The target is a DNA-binding MarR family transcriptional regulator from Sphingomonas.

Target sequence: MSYQRTDKNLLFGREDGSVVALSAEETALARSILSKLVTSIVSLSADPAAAVRREQSAVELARSVHHARRRRSEHFGPVLFSEPAWDMLLVLFIYGNRNEERLSVTRLAEYGDAQLTTAIRWLDYLESQRLIVRQQCEVDRRKYFVELSERGRTMMVSYFESLIDTL

Starting minibinder: SEDEEDRELERRLRQKILENAFPVFDIQWDVNELVRNADDPDSEEVRKIIAKKFFIALKHHPKVMELDAELQEVIRRLRRRARARRQ

Folding the sequences together gives this model.
């Protein structure tokens, strides 16, 4: 296949906006490369240890925020405050990346102080916003585990880092 | 001051990095979902969609790398000045 040198991106996109179909093998390679592009972005740092410390600081602040929200509900009563989506995002950020901690939908509903049906509705919305991913449990197909997507984790880190910068 | 200017530049670079990173993350998410939900993930229709999205990701990724390089220079300047103040 010959190609012209007018734009290094013309291999996959034509100037009329159409895209040349890839073979099945080329598509599998493209998906593998796409995964590597994501990994290279999440691994950016001249100092990997500094990147770990930045995330740990964000998680520590998130834990304080979560604790404060629970104290507020205890003090004023739970009826005044309801942010199940936020509380579930907090819990996923704090606990969801630690080793063997896989968080079920039921556990998340408990942390969000919400009925299971309400939690499922919010999880559907969070997934539609590409903030979480769900995986069916292999042993019990009625169970689902939830984790932050790369977008979700990046947004949580960014948010808490912005708060730390203002302290 | 130079530190205040560099801290503002750092914030802006981090924001621009996210603006270019999110499309790459979103494309991976969309492609994985497309493959999971498709009746025939190897069909020409699905492969064309993946190719189009992959092309877009290839446009954004170098921008992230360039912006990160600029960010690292800003961080290096901030560290250098902080060390000079301690000496």
């Amino acid at each position: 296949m010959s190609y012209q040198r007018t734009d290094k991106n013309l291999l996959f996109g034509r100037e009329d906006g159409s895209v040349v179909a890839l073979s099945a093998e080329e598509t599998a390679l493209a998906r593998s490369i796409l995964s590597k592009l994501v990994t290279s972005i999440v691994s950016l740092s001249a100092d990997p240890a500094a990147a770990v410390r930045r995330e740990q600081s964000a998680v520590e602040l998130a834990r304080s925020v979560h604790h404060a929200r629970r104290r507020r509900s205890e003090h004023f009563g739970p009826v005044l405050f309801s942010e199940p989506a936020w509380d579930m995002l907090l819990v996923l950020f704090i606990y969801g990346n630690r080793n063997e901690e896989r968080l079920s939908v039921t556990r998340l509903a408990e942390y969000g102080d919400a009925q299971l049906t309400t939690a499922i509705r919010w999880l559907d919305y969070l997934e539609s916003q590409r903030l979480i991913v769900r995986q069916q449990c292999e042993v019990d197909r009625r169970k689902y585990f939830v984790e932050l997507s790369e977008r979700g984790r990046t947004m949580m880190v960014s948010y808490f880092e912005s708060l730390i910068d203002t302290l | 001051s130079e530190d205040e200017e560099d801290r503002e530049l750092e914030r802006r670079l981090r924001q621009k990095i996210l603006e270019n990173a999110f499309p790459v993350f979103d494309i991976q998410w969309d492609v994985n979902e497309l493959v999971r939900n498709a009746d025939d993930p190897d069909s020409e229709e699905v492969r064309k969609i993946i190719a189009k999205k992959f092309f877009i990701a290839l446009k954004h990724h170098p921008k992230v790398m360039e912006l990160d390089a600029e960010l690292q220079e800003v961080i290096r300047r901030l560290r250098r000045r902080a060390r000079a103040r301690r000496q």

Every structure and every verdict on binding here is computed, not measured in an experiment.

V24, in the binder's first helix, rests against target I41. What does V24I do to the design?

Prediction: The variant is inferior to the starting design by the score. I24 only grazes target L34, V38 and I41. Binder W29 picks up target V133, but F25 loses target E150 and D26 no longer nestles against target R151. The extra carbon may nudge the helix out of its earlier fit.

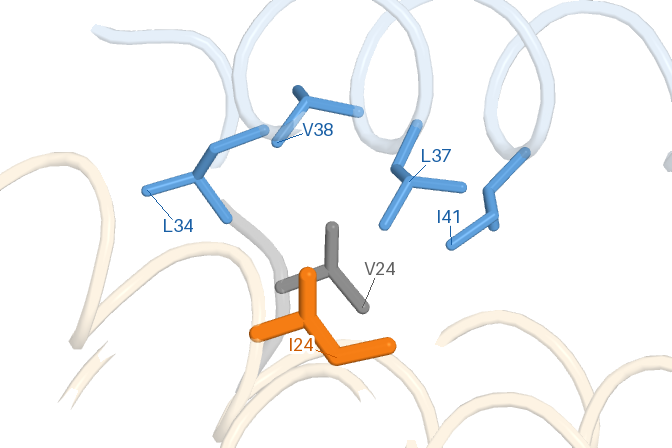
V24I with target L34, L37, V38 and I41, showing the old side chain in gray, the new one in orange and target residues in blue. The close-ups each come from a single predicted structure, whose polar contacts are dashed; the text counts only contacts that most of the models share.

In the second helix, binder D68 lies against target L44. How does D68N fare?

Prediction: It is superior by the score and becomes the current lead. N68 keeps the same contact with L44, so the contacts alone don't explain the gain. One possibility is that a neutral amide is easier to shield from water beside a leucine than a charged carboxylate is.

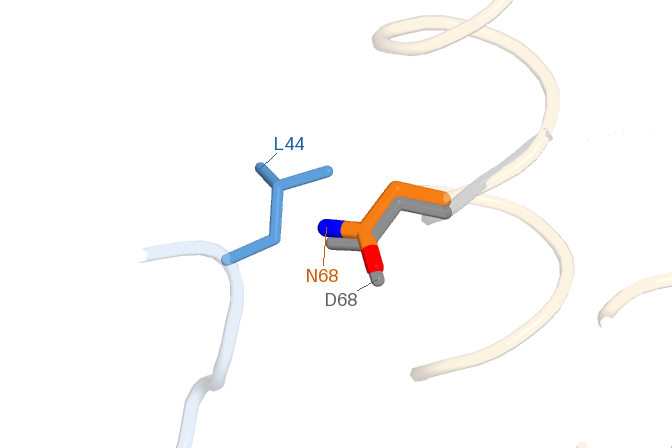
D68N beside target L44.

Binder Q28, in the first helix, touches target L34 and V38, while H61, in the second, sits on target L37 and I41 and hydrogen-bonds to S40. What comes of Q28I/H61V?

Prediction: By the score, this pair is far inferior to the current lead, and no reliable bound arrangement emerges. Valine cannot make histidine's hydrogen bond, and both replacements branch close to the backbone, which can be awkward in a helix. Either mutation, or both, could be responsible.

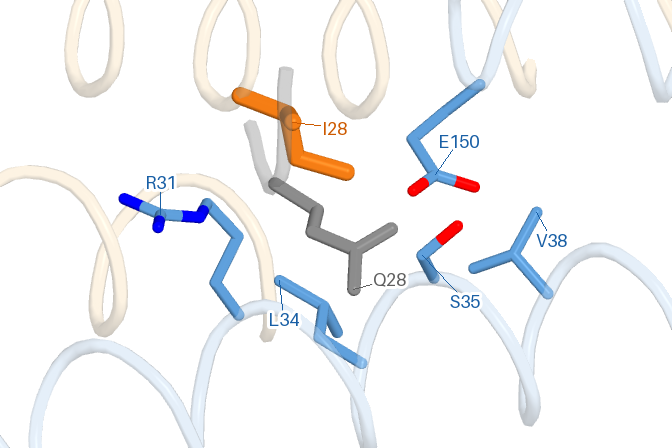
Q28I with target R31, L34, S35, V38 and E150.

Two second-helix residues change next: K52, which just brushes target V19, and Q72, which contacts target A46. Where does K52A/Q72F land?

Prediction: The score rates it superior, and both mutations join D68N in the current lead. A52 has no stable partner, while F72 stays on A46. Nearby, binder N68 hydrogen-bonds to the A46 backbone, L71 meets A46 and I75 reaches target D47, although M65 lets go of target I41. A closer fit along this target loop may explain the gain, but neither mutation is tested alone.

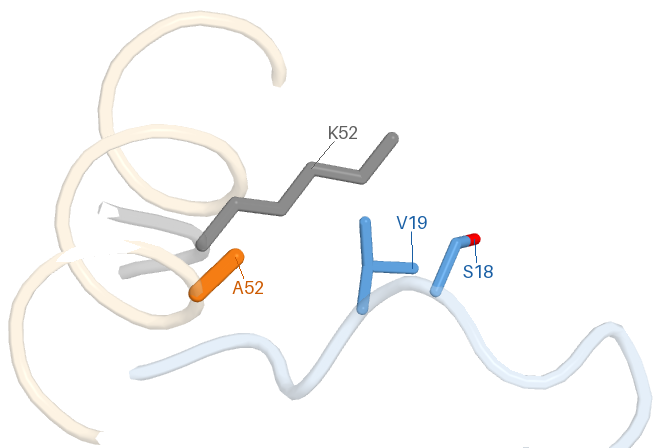
K52A near target S18 and V19.

Binder M65, also in the second helix, now leans on target L44. What is the effect of M65Q?

Prediction: The result is inferior by the score, so methionine stays. Q65 still touches L44 and adds a hydrogen bond to target S40, while binder W29 loses its hydrogen bond to the backbone of target I132. A new polar contact need not be a net gain: methionine's greasy side chain probably suits the leucine better.

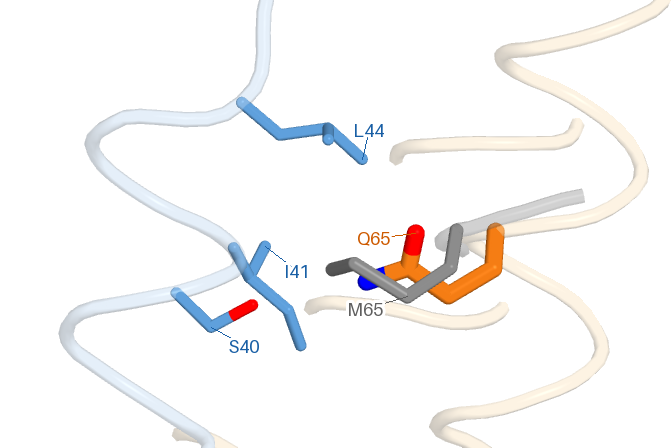
M65Q among target S40, I41 and L44.

K48, in the binder's second helix, lies along target L11 and A21. How does the design respond to K48Y?

Prediction: This variant scores as far inferior to the current lead. The model finds no placement it can trust, so there are no new contacts to interpret. A rigid ring may be unable to fit where the slender, flexible lysine does.

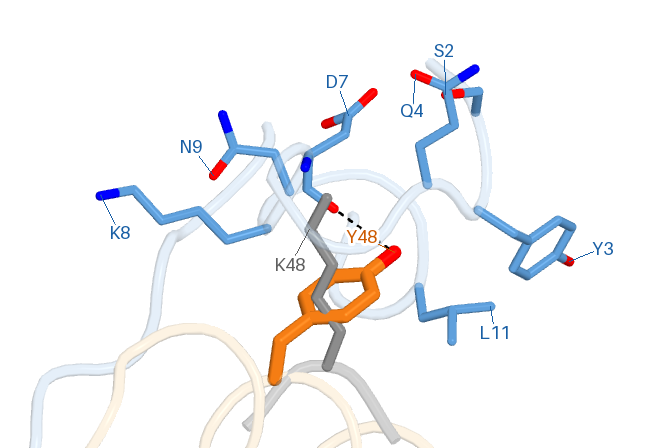
K48Y with target S2, Y3, Q4, D7, K8, N9 and L11.

Its neighbor, binder R47, hydrogen-bonds to the backbone of target L22 and rests on target A24 and T27. What happens with R47F?

Prediction: The score puts it far below the current lead, and where the binder sits becomes uncertain. Phenylalanine offers surface for packing but no side-chain hydrogen bond donor. That suggests arginine's link to the target backbone helps fix the second helix in place.

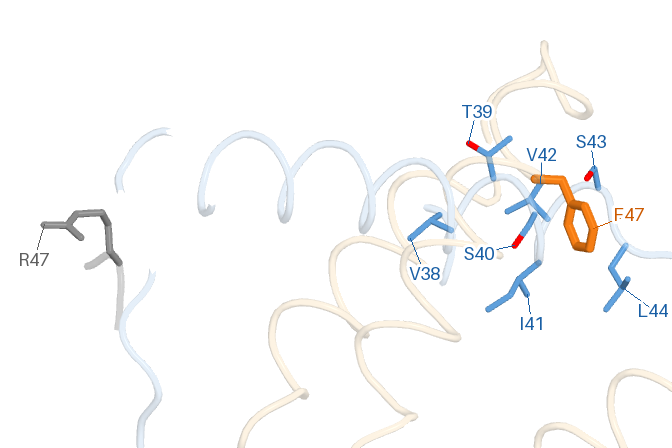
R47F, with the variant laid onto the earlier design's pose and target V38, T39, S40, I41, V42, S43 and L44 drawn.

Back in the first helix, binder E33 sits near target E127, another negatively charged residue. What does E33R bring?

Prediction: A superior score makes this the current lead, with R33 added to the mutations already kept. The arginine forms a salt bridge with E127. The likely reason for the gain is that a single mutation both removes a repulsion and supplies an attraction.

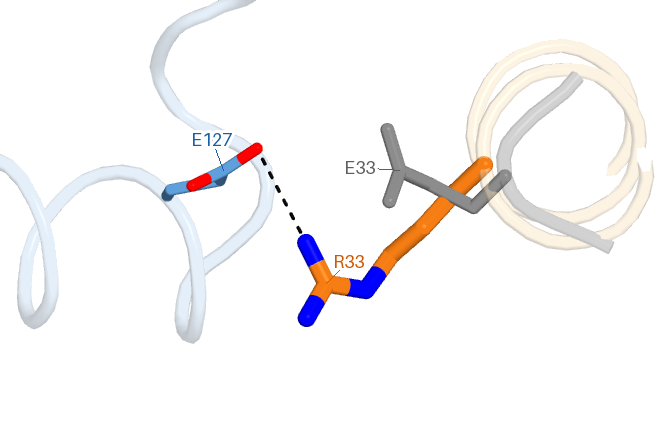
E33R next to target E127.

The small binder residue A51, in the second helix, touches target L22. How does A51K compare?

Prediction: The score is essentially unchanged, and the current lead keeps its alanine. K51 holds the L22 contact and hydrogen-bonds to the backbone of target V20, while binder R47 gains target A21. The cost of pinning down a flexible lysine may cancel what these contacts add.

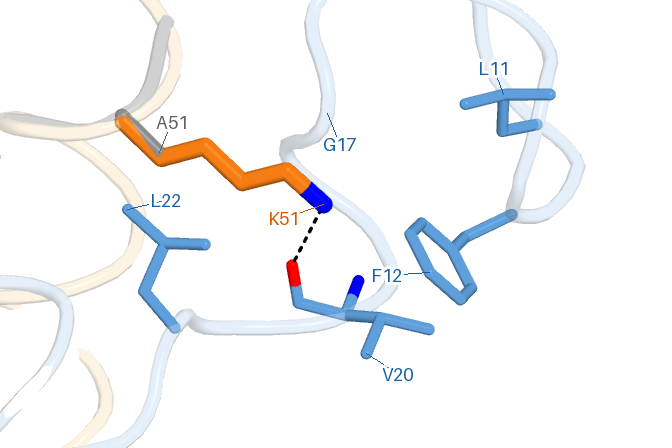
A51K with target L11, F12, G17, V20 and L22.

Farther along that helix, binder L71 meets target A46. What difference does L71V make?

Prediction: The variant and the current lead are about level by the score, and leucine stays. The shorter V71 hardly reaches A46, so this particular contact appears to contribute little.

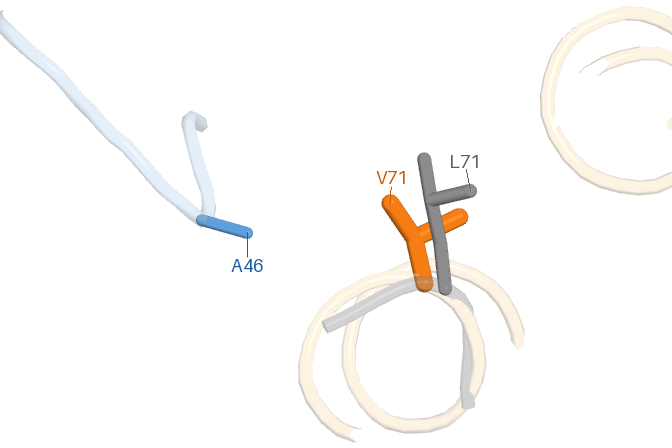
L71V beside target A46.

Binder Q28 rests on target L34 and V38, and binder F72 on target A46. What is the outcome of Q28R/F72L?

Prediction: Neither superior nor inferior by the score, the pair is not carried forward. R28 preserves both contacts and forms a salt bridge with target E150, L72 remains on A46, and binder V24 picks up target L37. Both mutations may be neutral, or a gain from one may hide a loss from the other.

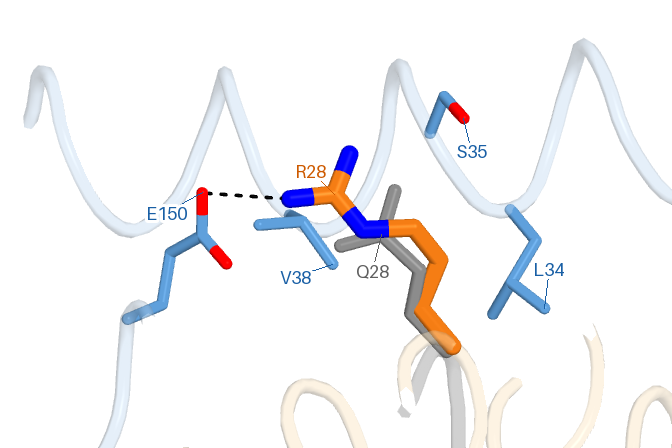
Q28R with target L34, S35, V38 and E150.

In the first helix, the ring of binder F22 spans target R151, T154 and M155. How does F22N turn out?

Prediction: It is far inferior by the score. N22 reaches only R151. Binder L18 takes up T154 and M155, and F25 gains R151, but N32 loses its hydrogen bond to target R31. A small polar amide is probably a poor substitute for a broad hydrophobic ring on this target helix, even with neighbors filling in.

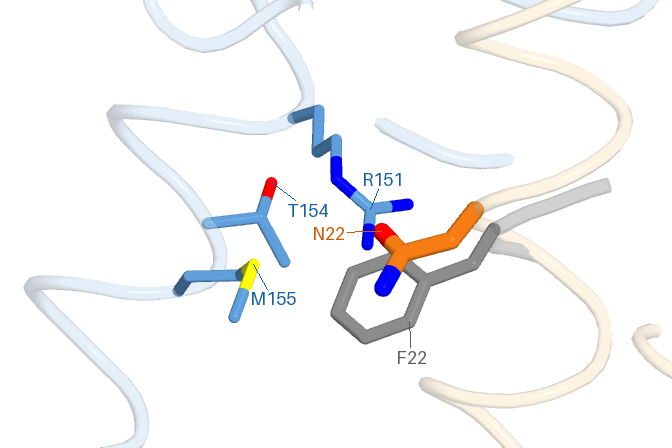
F22N facing target R151, T154 and M155.

Binder N32, in the first helix, hydrogen-bonds to target R31, and binder R47 bonds to the target L22 backbone while touching S23, A24 and T27. What follows from N32F/R47L?

Prediction: The current lead stands, as the score finds this variant far inferior. The binder shifts position, F32 has no lasting contact, L47 retains only T27, and binder I50 comes away from target R31. Both mutations remove a hydrogen bond. The result fits the importance of R47 suggested by R47F, though the share due to N32F is unknown.

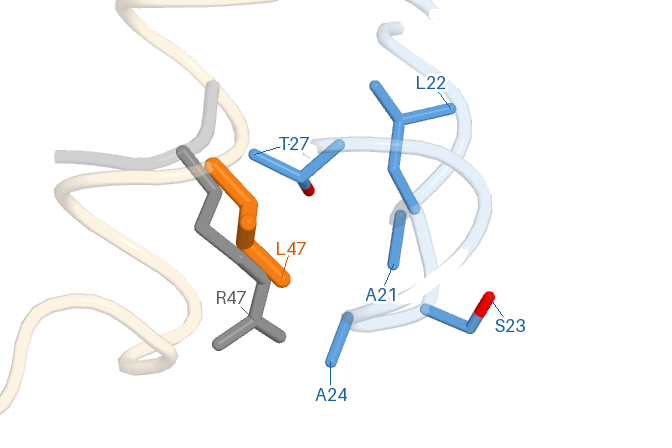
R47L with target A21, L22, S23, A24 and T27.

Binder D30, in the first helix, forms a salt bridge with target R130, whereas A52 has no consistent target partner. How does D30Q/A52R rate?

Prediction: Its score is inferior to the current lead's. Q30 makes only faint contact with R130, which now forms a salt bridge with binder D26, and R52 settles against target V19. Losing the charge at position 30 could be the cause. So could restoring a long, positive side chain at 52, since the earlier variant that removed one scored better.

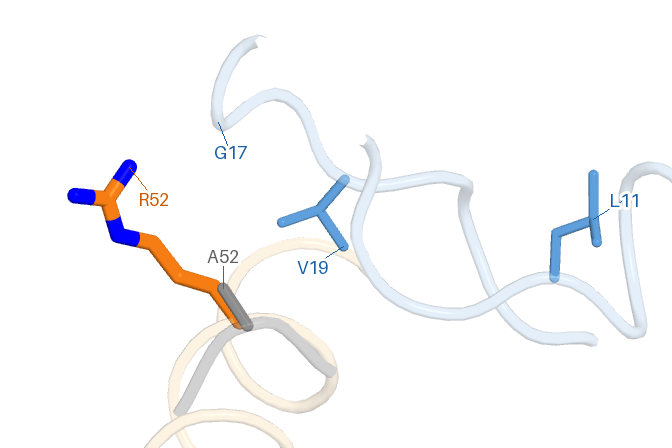
A52R near target L11, G17 and V19.

Also in the first helix, binder A21 sits on target I41, and D26 touches target R130 while forming a salt bridge with R151. What does A21G/D26A do?

Prediction: This combination comes out far inferior by the score. G21 scarcely meets I41, A26 has no steady partner, and the binder moves. Its R14, I17 and L18 engage the target loop at L44 and S45, but F22 loses target R151 and T154, and F25 loses E150. The missing salt bridge and glycine's tendency to loosen helices are both plausible causes, and this variant cannot separate them.

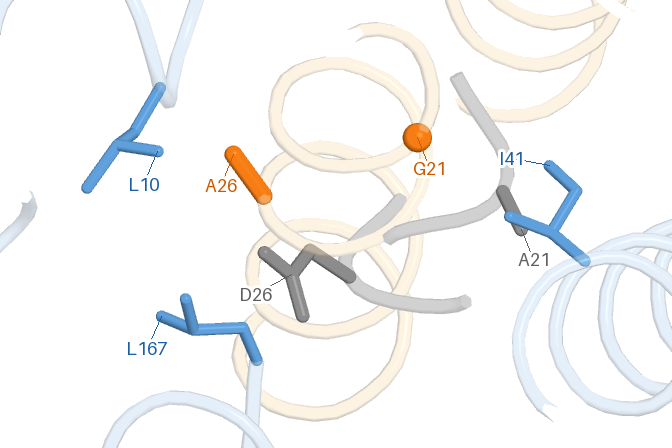
A21G/D26A, with the old binder laid onto the new pose and target L10, I41 and L167 drawn.

The best design overall is E33R/K52A/D68N/Q72F. It is far superior to the start by the score, and its interface is modelled with confidence.

Final minibinder: SEDEEDRELERRLRQKILENAFPVFDIQWDVNRLVRNADDPDSEEVRKIIAAKFFIALKHHPKVMELNAELFEVIRRLRRRARARRQ

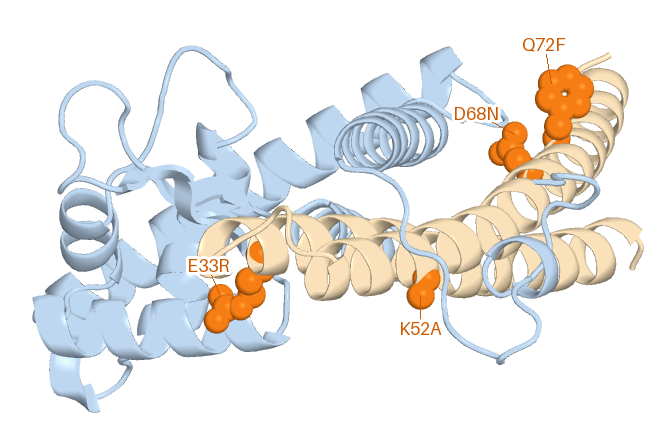
The final complex, with the target in pale blue, the binder in pale orange and side chains that differ from the start as orange spheres.

Against this target, the predictions favor a binder that covers the hydrophobic stretch from L34 to L44 with well-fitted side chains. Small residues at binder positions 21 and 24 sit on target I41, with valine preferred to isoleucine at 24. Beside target L44, methionine beats glutamine at 65 and neutral asparagine beats aspartate at 68. A large hydrophobic side chain, as in binder F22, suits target R151, T154 and M155. Binder F25 and H61 also cover the hydrophobic stretch, though neither is varied alone.

Around that core, the predictions favor matched charges and retained hydrogen bonds: arginine at binder 33 opposite target E127, and arginine at 47 to reach the target L22 backbone. The aspartates at binder 26 and 30, facing target R151 and R130, look worth keeping, though the evidence comes from paired mutations. The same caveat applies to alanine at 52 and phenylalanine at 72, while positions 51 and 71 each tolerate the alternative tried.

The predictions argue against a negative charge facing target E127, a small polar residue at binder 22, and aromatic replacements at binder 47 or 48. They also caution against judging a mutation by an added hydrogen bond or salt bridge alone, because several variants gain one without scoring any better.